Side-chain substitutions in a nanobody against a DUF5678 domain-containing protein

The target was a DUF5678 domain-containing protein, with the sequence: MVLQTKTLEERINEDFLWLSKNTPKLQESFQERWVAVVDKKVVGVGDDAKQAYNKAKETCPDKEPLLDFIPKKELLVLIL

The starting nanobody, numbered sequentially rather than by an antibody scheme, was: EVQLVESGGGLVQAGGSLRLSCVASGISSSLLQAAWYRQPPGNERDWVATIVGSTTNYADSVKGRFTVSRDNAKNTLYLQMNSLEPEDTATYYCWDIYNFIWGQGTLVTVSS

Here is the predicted structure of the unmutated complex.
């Protein structure tokens, strides 16, 4: 069976959904850093998007990663 | 080499509309993770909107008035700006995260 090649947009959408579902776990390791995601895996990490991208390209030179910043887990209520 | 060229700016009366374009050329410039920023006169660049694949997000100050879209066949990002206000006056910049560069910007002036 020959599968259709996914478009880049479809891959980005899938990885973005994966990232959203996994943000709490990713915060444990990567809070306040940029991550590069390929095929639902973190393949690069850096202090800015360029560093994360470059790290991903060392491992996955032929793929375009999803880049996103992993936020710090903050207090839910800051007043009261 | 990748280039971003913004266009569509101009002078418009308050309440009016403009559509900005950002054309990207070059390898790996797909605009699948892209953003619009603006720089009001004498101020820092402010984030306006982001598109990640099919998902869009907007700054509170423009939500409901501005819409980001992308034409993948033309490698072009659009910013539709409706109900413009004088505070929207700024130079508008396209940002493609993969290129780490800015375009030249396009000036939008909103008169009262």
């Amino acid at each position: 069976m020959v599968l259709q090649t996914k478009t880049l947009e479809e891959r980005i959408n899938e990885d973005f959904l994966w990232l959203s579902k996994n943000t709490p776990k990713l915060q444990e390791s990567f809070q306040e850093r940029w991550v590069a995601v390929v095929d639902k895996k973190v393949v690069g990490v850096g202090d800015d998007a360029k560093q994360a991208y470059n790290k991903a390209k060392e491992t996955c030179p032929d793929k375009e990663p999803l880049l996103d910043f992993i936020p710090k887990k903050e207090l839910l209520v800051l007043i009261l | 080499e990748v280039q971003l060229v913004e266009s569509g700016g101009g002078l418009v009366q308050a309440g009016g509309s403009l559509r900005l374009s950002c054309v990207a050329s070059g390898i790996s410039s797909s605009l699948l993770q892209a953003a619009w920023y603006r720089q009001p006169p004498g101020n820092e660049r402010d984030w306006v909107a982001t598109i990640v694949g099919s998902t869009t997000n907007y700054a509170d100050s423009v939500k409901g008035r501005f819409t980001v879209s992308r034409d993948n066949a033309k490698n072009t990002l659009y910013l539709q700006m409706n109900s413009l206000e004088p505070e929207d006056t700024a130079t508008y910049y396209c940002w493609d995260i993969y290129n780490f560069i800015w375009g030249q910007g396009t000036l939008v002036t909103v008169s009262s």

All structures and outcomes described here were computed, and none was measured in an experiment.

The first variant combined S30R in CDR1 with G53L in CDR2. Ser30 had made no lasting contact with the target, while Gly53 grazed the target's Glu9, Ile12 and Asn13. The variant's predicted grip was far looser than before, and it could not be placed reliably on the target. Leucine may have crowded the helix that glycine lay against, but the two substitutions could not be judged separately. The starting design remained the current lead.

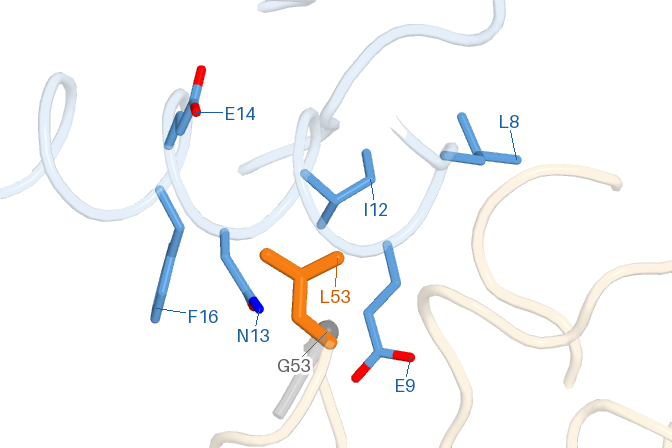
G53L overlaid on the earlier pose near target Glu9, Ile12 and Asn13, with the old side chain gray, the new one orange and target residues blue. Only one of the repeated predictions is pictured each time, with dashes for its possible hydrogen bonds; only those that persist from model to model count as bonds in the text.

T55I altered a CDR2 threonine that rested against the target's Phe16. When placed in the current lead, it left predicted binding about where it was. Ile55 reached target Leu17 as well as Phe16, while the binder's Ile97 lost touch with target Ala49. Isoleucine seemed compatible with this hydrophobic patch, but it brought no clear gain and was not kept.

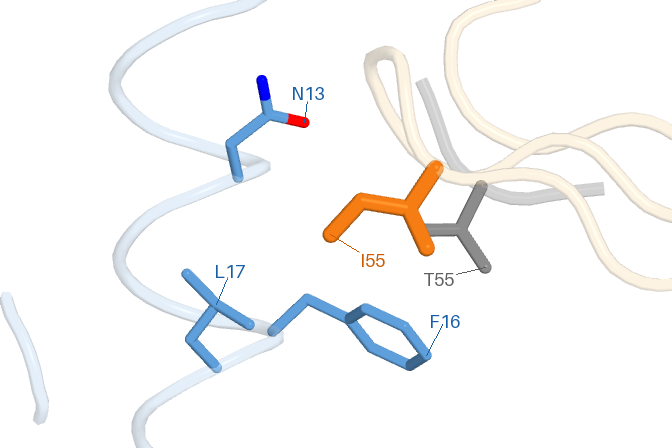
T55I beside target Asn13, Phe16 and Leu17.

F100A removed a CDR3 ring that lay against the target's Ala49, Lys50 and Tyr53. Introducing it sharply lowered the predicted affinity, and no dependable binding arrangement emerged. A methyl group probably could not cover the stretch of helix that the ring had spanned. Phe100 was retained.

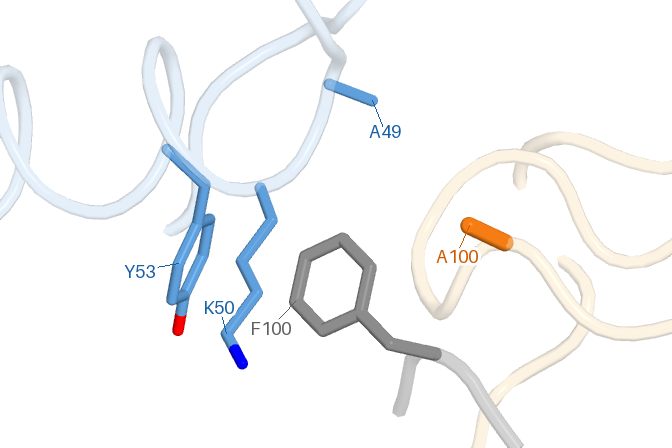
F100A beside target Ala49, Lys50 and Tyr53.

S30Y put an aromatic residue in place of the CDR1 serine that had no consistent contact with the target. The variant's modelled grip was tighter than before. Tyr30 made no persistent contact either, so the contacts did not explain the gain, although an indirect effect on the loop was possible. This variant became the current lead.

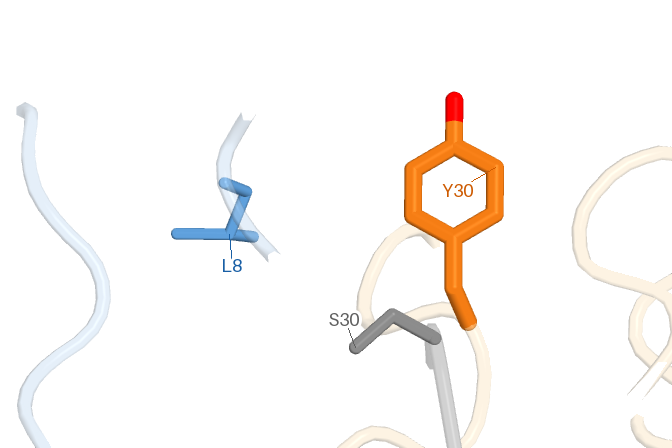
S30Y with target Leu8.

S54H replaced a CDR2 serine that hydrogen-bonded to the target's Asn13 through both its side chain and its backbone. In the current lead, it shifted predicted binding very unfavorably, leaving the nanobody's position uncertain. Histidine can form hydrogen bonds too, but its ring was probably too large to preserve the close approach that serine allowed. Ser54 stayed.

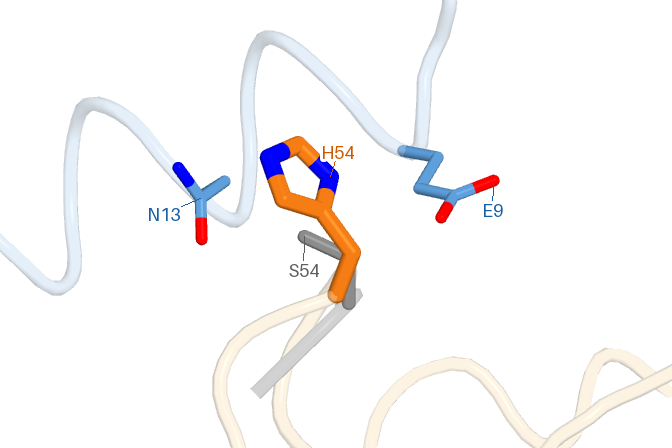
S54H beside target Glu9 and Asn13.

L32Y changed a CDR1 leucine that sat against the target's Leu8 and Glu9. Introducing it greatly reduced the computed affinity, and the model found no convincing complex. The longer, rigid tyrosine side chain may not have fitted where leucine met the helix. The substitution was discarded.

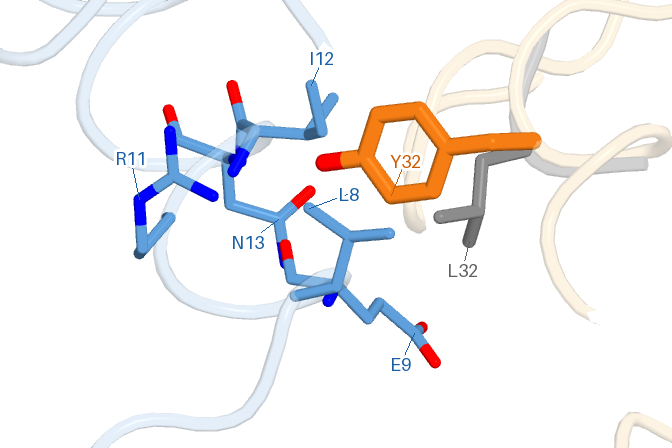
L32Y overlaid on the earlier pose near target Leu8, Glu9 and Ile12.

V52F enlarged a CDR2 valine that touched the target's Phe16. The variant's predicted hold was much looser, with no well-defined placement on the target. Both residues are hydrophobic, so the likely difficulty was shape, with too little room for a second ring beside the target's own. The current lead was unchanged.

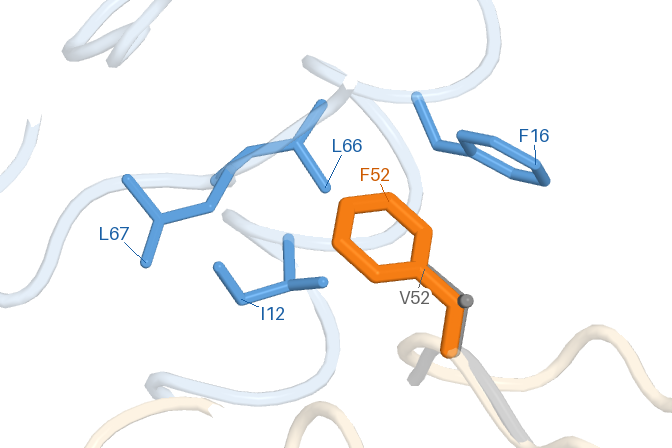
V52F overlaid on the earlier pose near target Ile12, Phe16, Leu66 and Leu67.

Y98R replaced a CDR3 tyrosine that contacted the target's Tyr53, Pro65 and Leu67 and hydrogen-bonded to the Pro65 backbone. Placed in the current lead, it shifted predicted binding favorably. Arg98 lay along target Tyr53, hydrogen-bonded to it and formed a salt bridge with target Glu64. Elsewhere in the binder, Gln33 gained a hydrogen bond to the target's Pro65 backbone, Trp95 met target Trp34, and Phe100 reached target Leu67. Arginine's flat, charged tip probably suited an aromatic ring and an acid lying close together. The variant, carrying S30Y and Y98R, became the current lead.

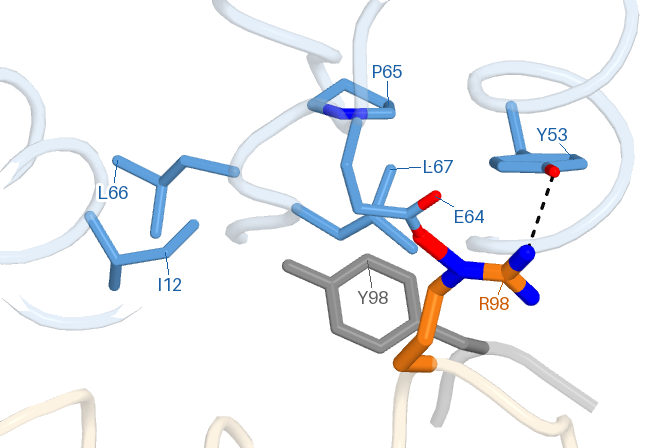
Y98R among target Tyr53, Glu64, Pro65 and Leu67.

F100Y added a hydroxyl to the ring that now touched the target's Ala49, Lys50, Tyr53 and Leu67. Introducing it lowered the predicted affinity. Tyr100 only brushed target Ala49 and Lys50. The binder's Gln33 gained contact with target Leu67, but the Gln33 bond to target Pro65, the Arg98 bond to target Tyr53 and the Trp95 contact with target Trp34 all disappeared. The hydroxyl apparently unseated the ring and disturbed its neighbors, and Phe100 was kept.

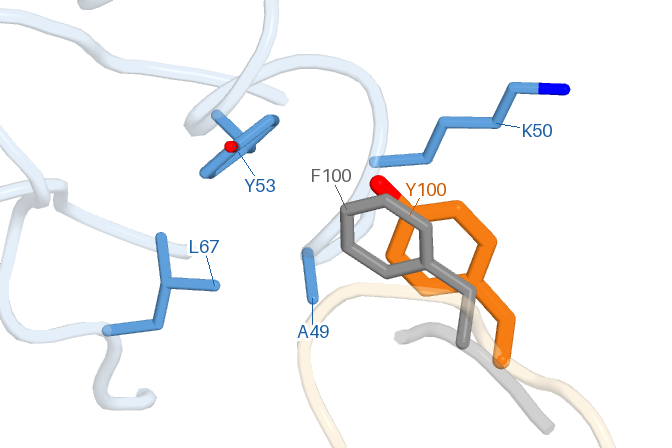
F100Y beside target Ala49, Lys50, Tyr53 and Leu67.

V52D and F100S were made together, changing the valine against the target's Phe16 and the ring against its Ala49, Lys50, Tyr53 and Leu67. The modelled grip was far looser, and no trustworthy complex was obtained. A charge beside Phe16 and the loss of the ring were both plausible causes, the latter in line with F100A. Neither substitution was carried forward.

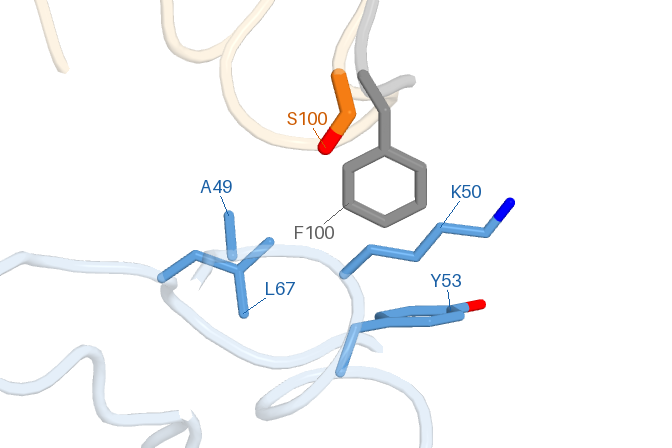
F100S overlaid on the earlier pose near target Ala49, Lys50, Tyr53 and Leu67.

The next variant paired G53L with R98Y. Gly53 had lightly touched the target's Glu9, Ile12 and Asn13, while Arg98 engaged its Tyr53 and Glu64. Together the substitutions shifted predicted binding strongly for the worse, and the nanobody had no settled position. Restoring tyrosine undid an earlier gain, but designs with Tyr98 had docked before, so crowding by Leu53 probably contributed. The current lead stood.

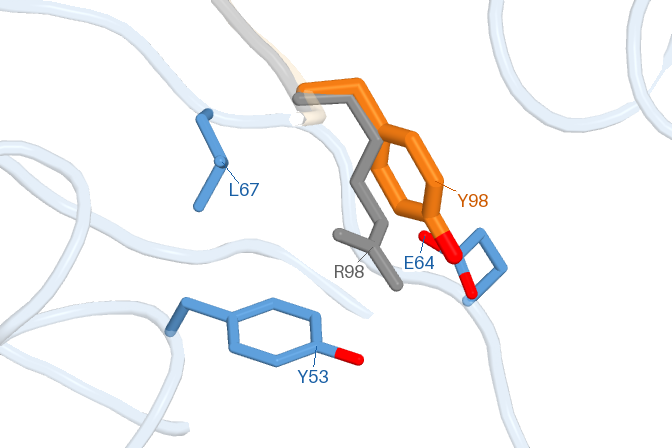
R98Y overlaid on the earlier pose near target Tyr53, Glu64 and Leu67.

R98M put a long, uncharged side chain in place of the arginine that bonded to the target's Tyr53 and Glu64. Introducing it lowered the computed affinity steeply. Met98 instead touched target Leu8 and Ile12, and the binder's Gln33 also met Ile12, which suggested a shifted binding arrangement. Methionine could not reproduce arginine's polar interactions, and their loss may have released CDR3 from its site. Arg98 was retained.

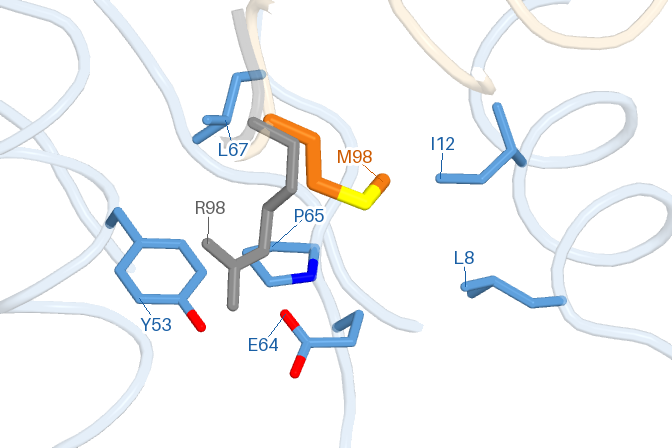
R98M with target Leu8, Ile12, Tyr53 and Glu64.

V52I and T55I together changed two CDR2 residues that both leaned on the target's Phe16. The variant's predicted grip was tighter than before. Ile52 kept the Phe16 contact, and Ile55 spread across target Asn13, Phe16 and Leu17. The two branched, nonpolar side chains probably covered this face of the helix more fully. T55I alone had made little difference in the starting design, but V52I was never examined alone, so the gain could be assigned only to the pair. Both joined S30Y and Y98R in the current lead.

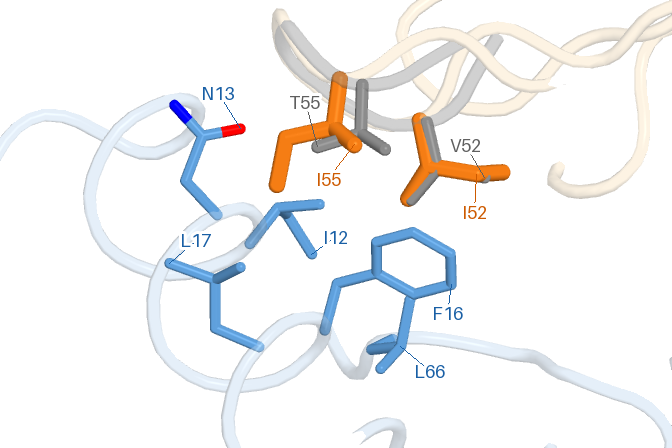
V52I and T55I around target Asn13, Phe16 and Leu17.

Q33L replaced a CDR1 glutamine that hydrogen-bonded to the backbone of the target's Pro65 and Leu67 and rested on its Leu66. In the current lead, it shifted modelled binding very unfavorably, and no reliable docking was found. Leucine is similar in size but lacks the amide, so it probably left those backbone groups without a partner. Gln33 stayed.

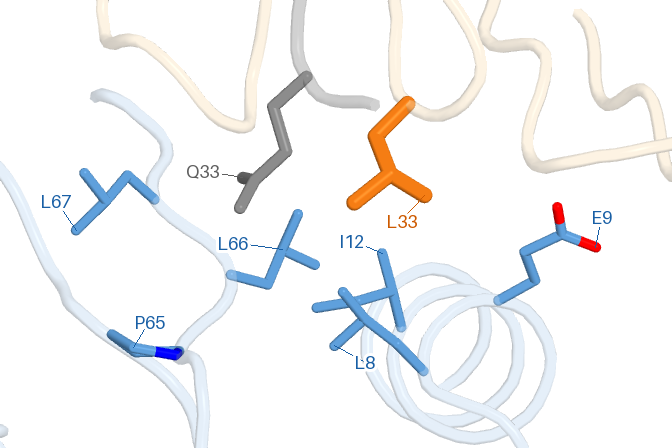
Q33L beside target Pro65, Leu66 and Leu67.

G53Q was combined with I97E. Gly53 skimmed the target's Glu9, Ile12 and Asn13, and Ile97 in CDR3 lay against its Trp34. Introducing the pair greatly lowered the predicted affinity and left the binding arrangement unresolved. Glutamine may have crowded the helix, or glutamate may have brought a charge into a nonpolar contact, and the variant could not distinguish these explanations. Both were dropped.

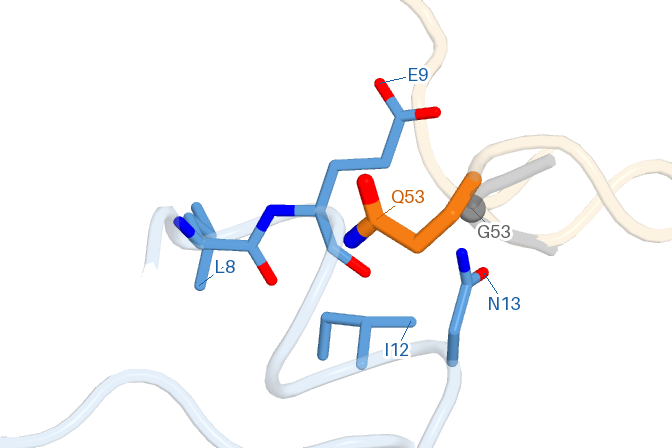
G53Q overlaid on the earlier pose near target Glu9, Ile12 and Asn13.

R98K exchanged one positive residue for another where arginine lay on the target's Tyr53, hydrogen-bonded to it and paired with its Glu64. The variant's computed grip was much looser than before. Lys98 preserved the salt bridge and still touched target Tyr53, but the hydrogen bond was gone. Charge alone therefore seemed insufficient, perhaps because arginine's broad guanidinium group could bond to both partners at once. Arg98 remained.

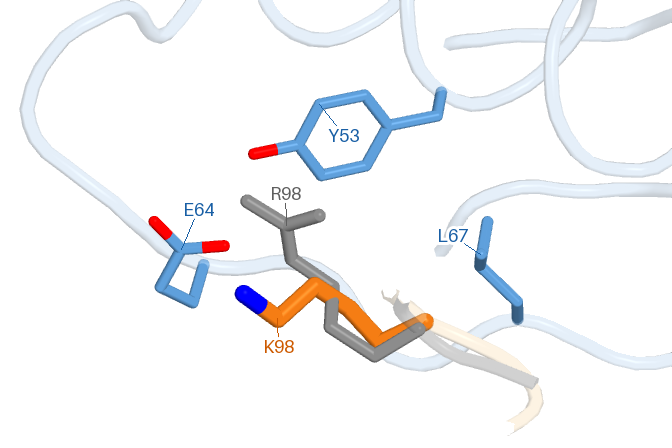
R98K beside target Tyr53, Glu64 and Leu67.

I97L moved the branch point of the side chain that contacted the target's Trp34. Placed in the current lead, it shifted predicted binding unfavorably. Leu97 touched both Trp34 and Leu67 of the target, and the binder's framework Asn72 regained a hydrogen bond to target Glu9, but its Trp95 lost contact with Trp34. Isoleucine's shape may have better allowed residues 95 and 97 to share that ring, and Ile97 was kept.

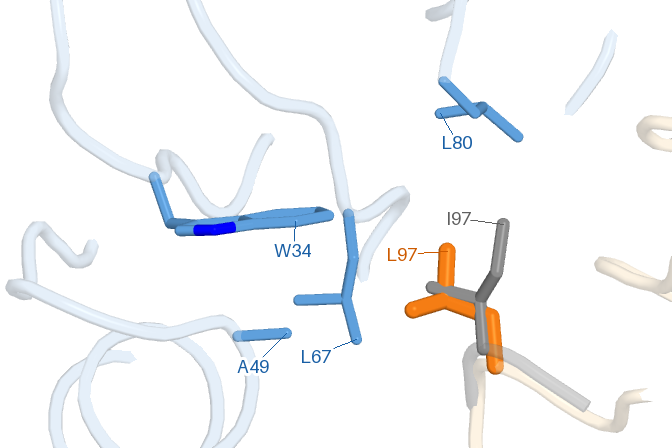
I97L beside target Trp34, Ala49 and Leu67.

F100N put a small amide in place of the ring that covered the target's Ala49, Lys50, Tyr53 and Leu67. Introducing it sharply lowered the modelled affinity. Asn100 held no lasting contact. The binder's Leu32 gained contact with target Ile12, and its Arg98 with target Glu64 and Leu67, but these evidently did not compensate. As with the other replacements here, the site appeared to need a large, wholly nonpolar ring. Phe100 was retained.

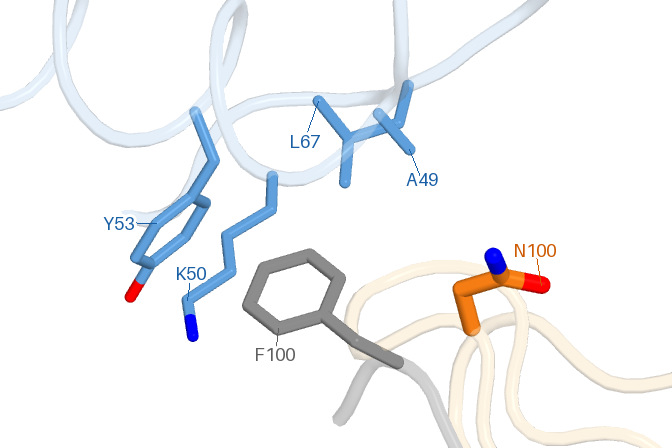
F100N beside target Ala49, Lys50, Tyr53 and Leu67.

I52V and R98Y restored two starting residues, replacing the isoleucine against the target's Phe16 and the arginine bound to its Tyr53 and Glu64. The variant's predicted grip was far looser. Val52 still touched target Phe16, while Tyr98 contacted target Tyr53, Glu64, Pro65 and Leu67 and bonded to the Pro65 backbone. The salt bridge was lost, along with the interactions that Gln33, Trp95 and Phe100 had gained when arginine arrived. This suggested that Arg98 helped to seat its neighbors, although I52V may have shared in the loss. Neither reversion was kept.

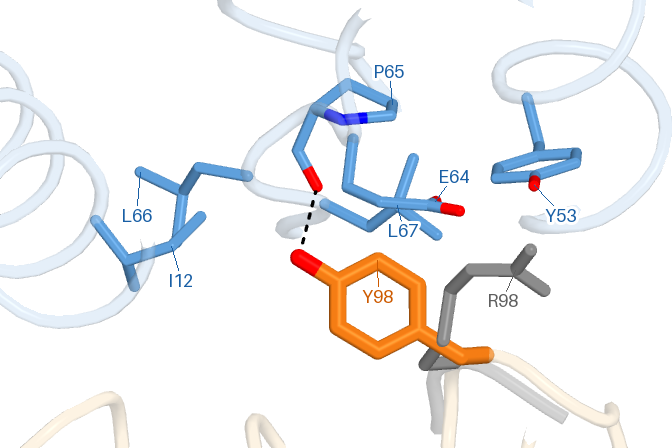
R98Y among target Tyr53, Glu64, Pro65 and Leu67.

The best design overall carried S30Y, V52I, T55I and Y98R. It was predicted to bind far better than the starting nanobody, with moderate confidence in its modelled interface. Its sequence was: EVQLVESGGGLVQAGGSLRLSCVASGISSYLLQAAWYRQPPGNERDWVATIIGSITNYADSVKGRFTVSRDNAKNTLYLQMNSLEPEDTATYYCWDIRNFIWGQGTLVTVSS

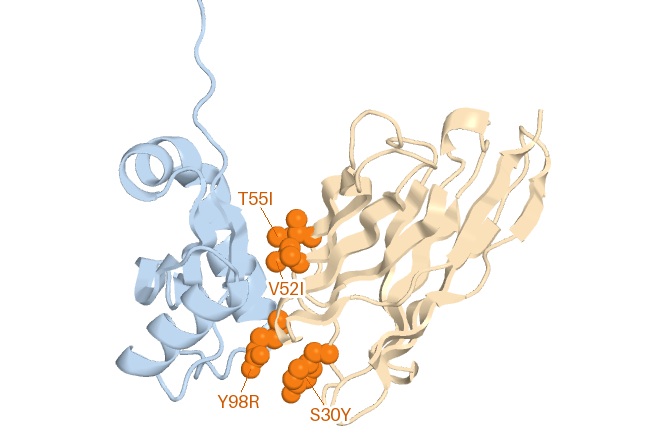
The final complex, with the target pale blue, the binder pale orange and side chains that differ from the start as orange spheres.

The predictions favored a binder that matched both the shape and the chemistry of this target. In CDR3, they preferred phenylalanine at 100 across the target's Ala49, Lys50, Tyr53 and Leu67, arginine at 98 between its Tyr53 and Glu64, and isoleucine at 97 beside Trp95 on its Trp34. In CDR2, they favored isoleucines at 52 and 55 around target Phe16, with a small serine at 54 bonding to target Asn13. Glycine at 53 seemed the safest choice, although it was only ever replaced alongside another substitution. In CDR1, they preferred leucine at 32 against target Leu8 and Glu9, and glutamine at 33 to bond with the backbone of target Pro65 and Leu67. Tyrosine at 30 helped for reasons the contacts did not reveal, and the framework's Arg70, never varied, formed a salt bridge with target Glu9.

The predictions argued against bulky rings at binder positions 32, 52 and 54, a nonpolar residue at 33, and smaller or more polar residues at 100. Even the conservative substitutions R98K, I97L and F100Y weakened modelled binding, so keeping the same charge or general side-chain class was not enough at these CDR3 positions.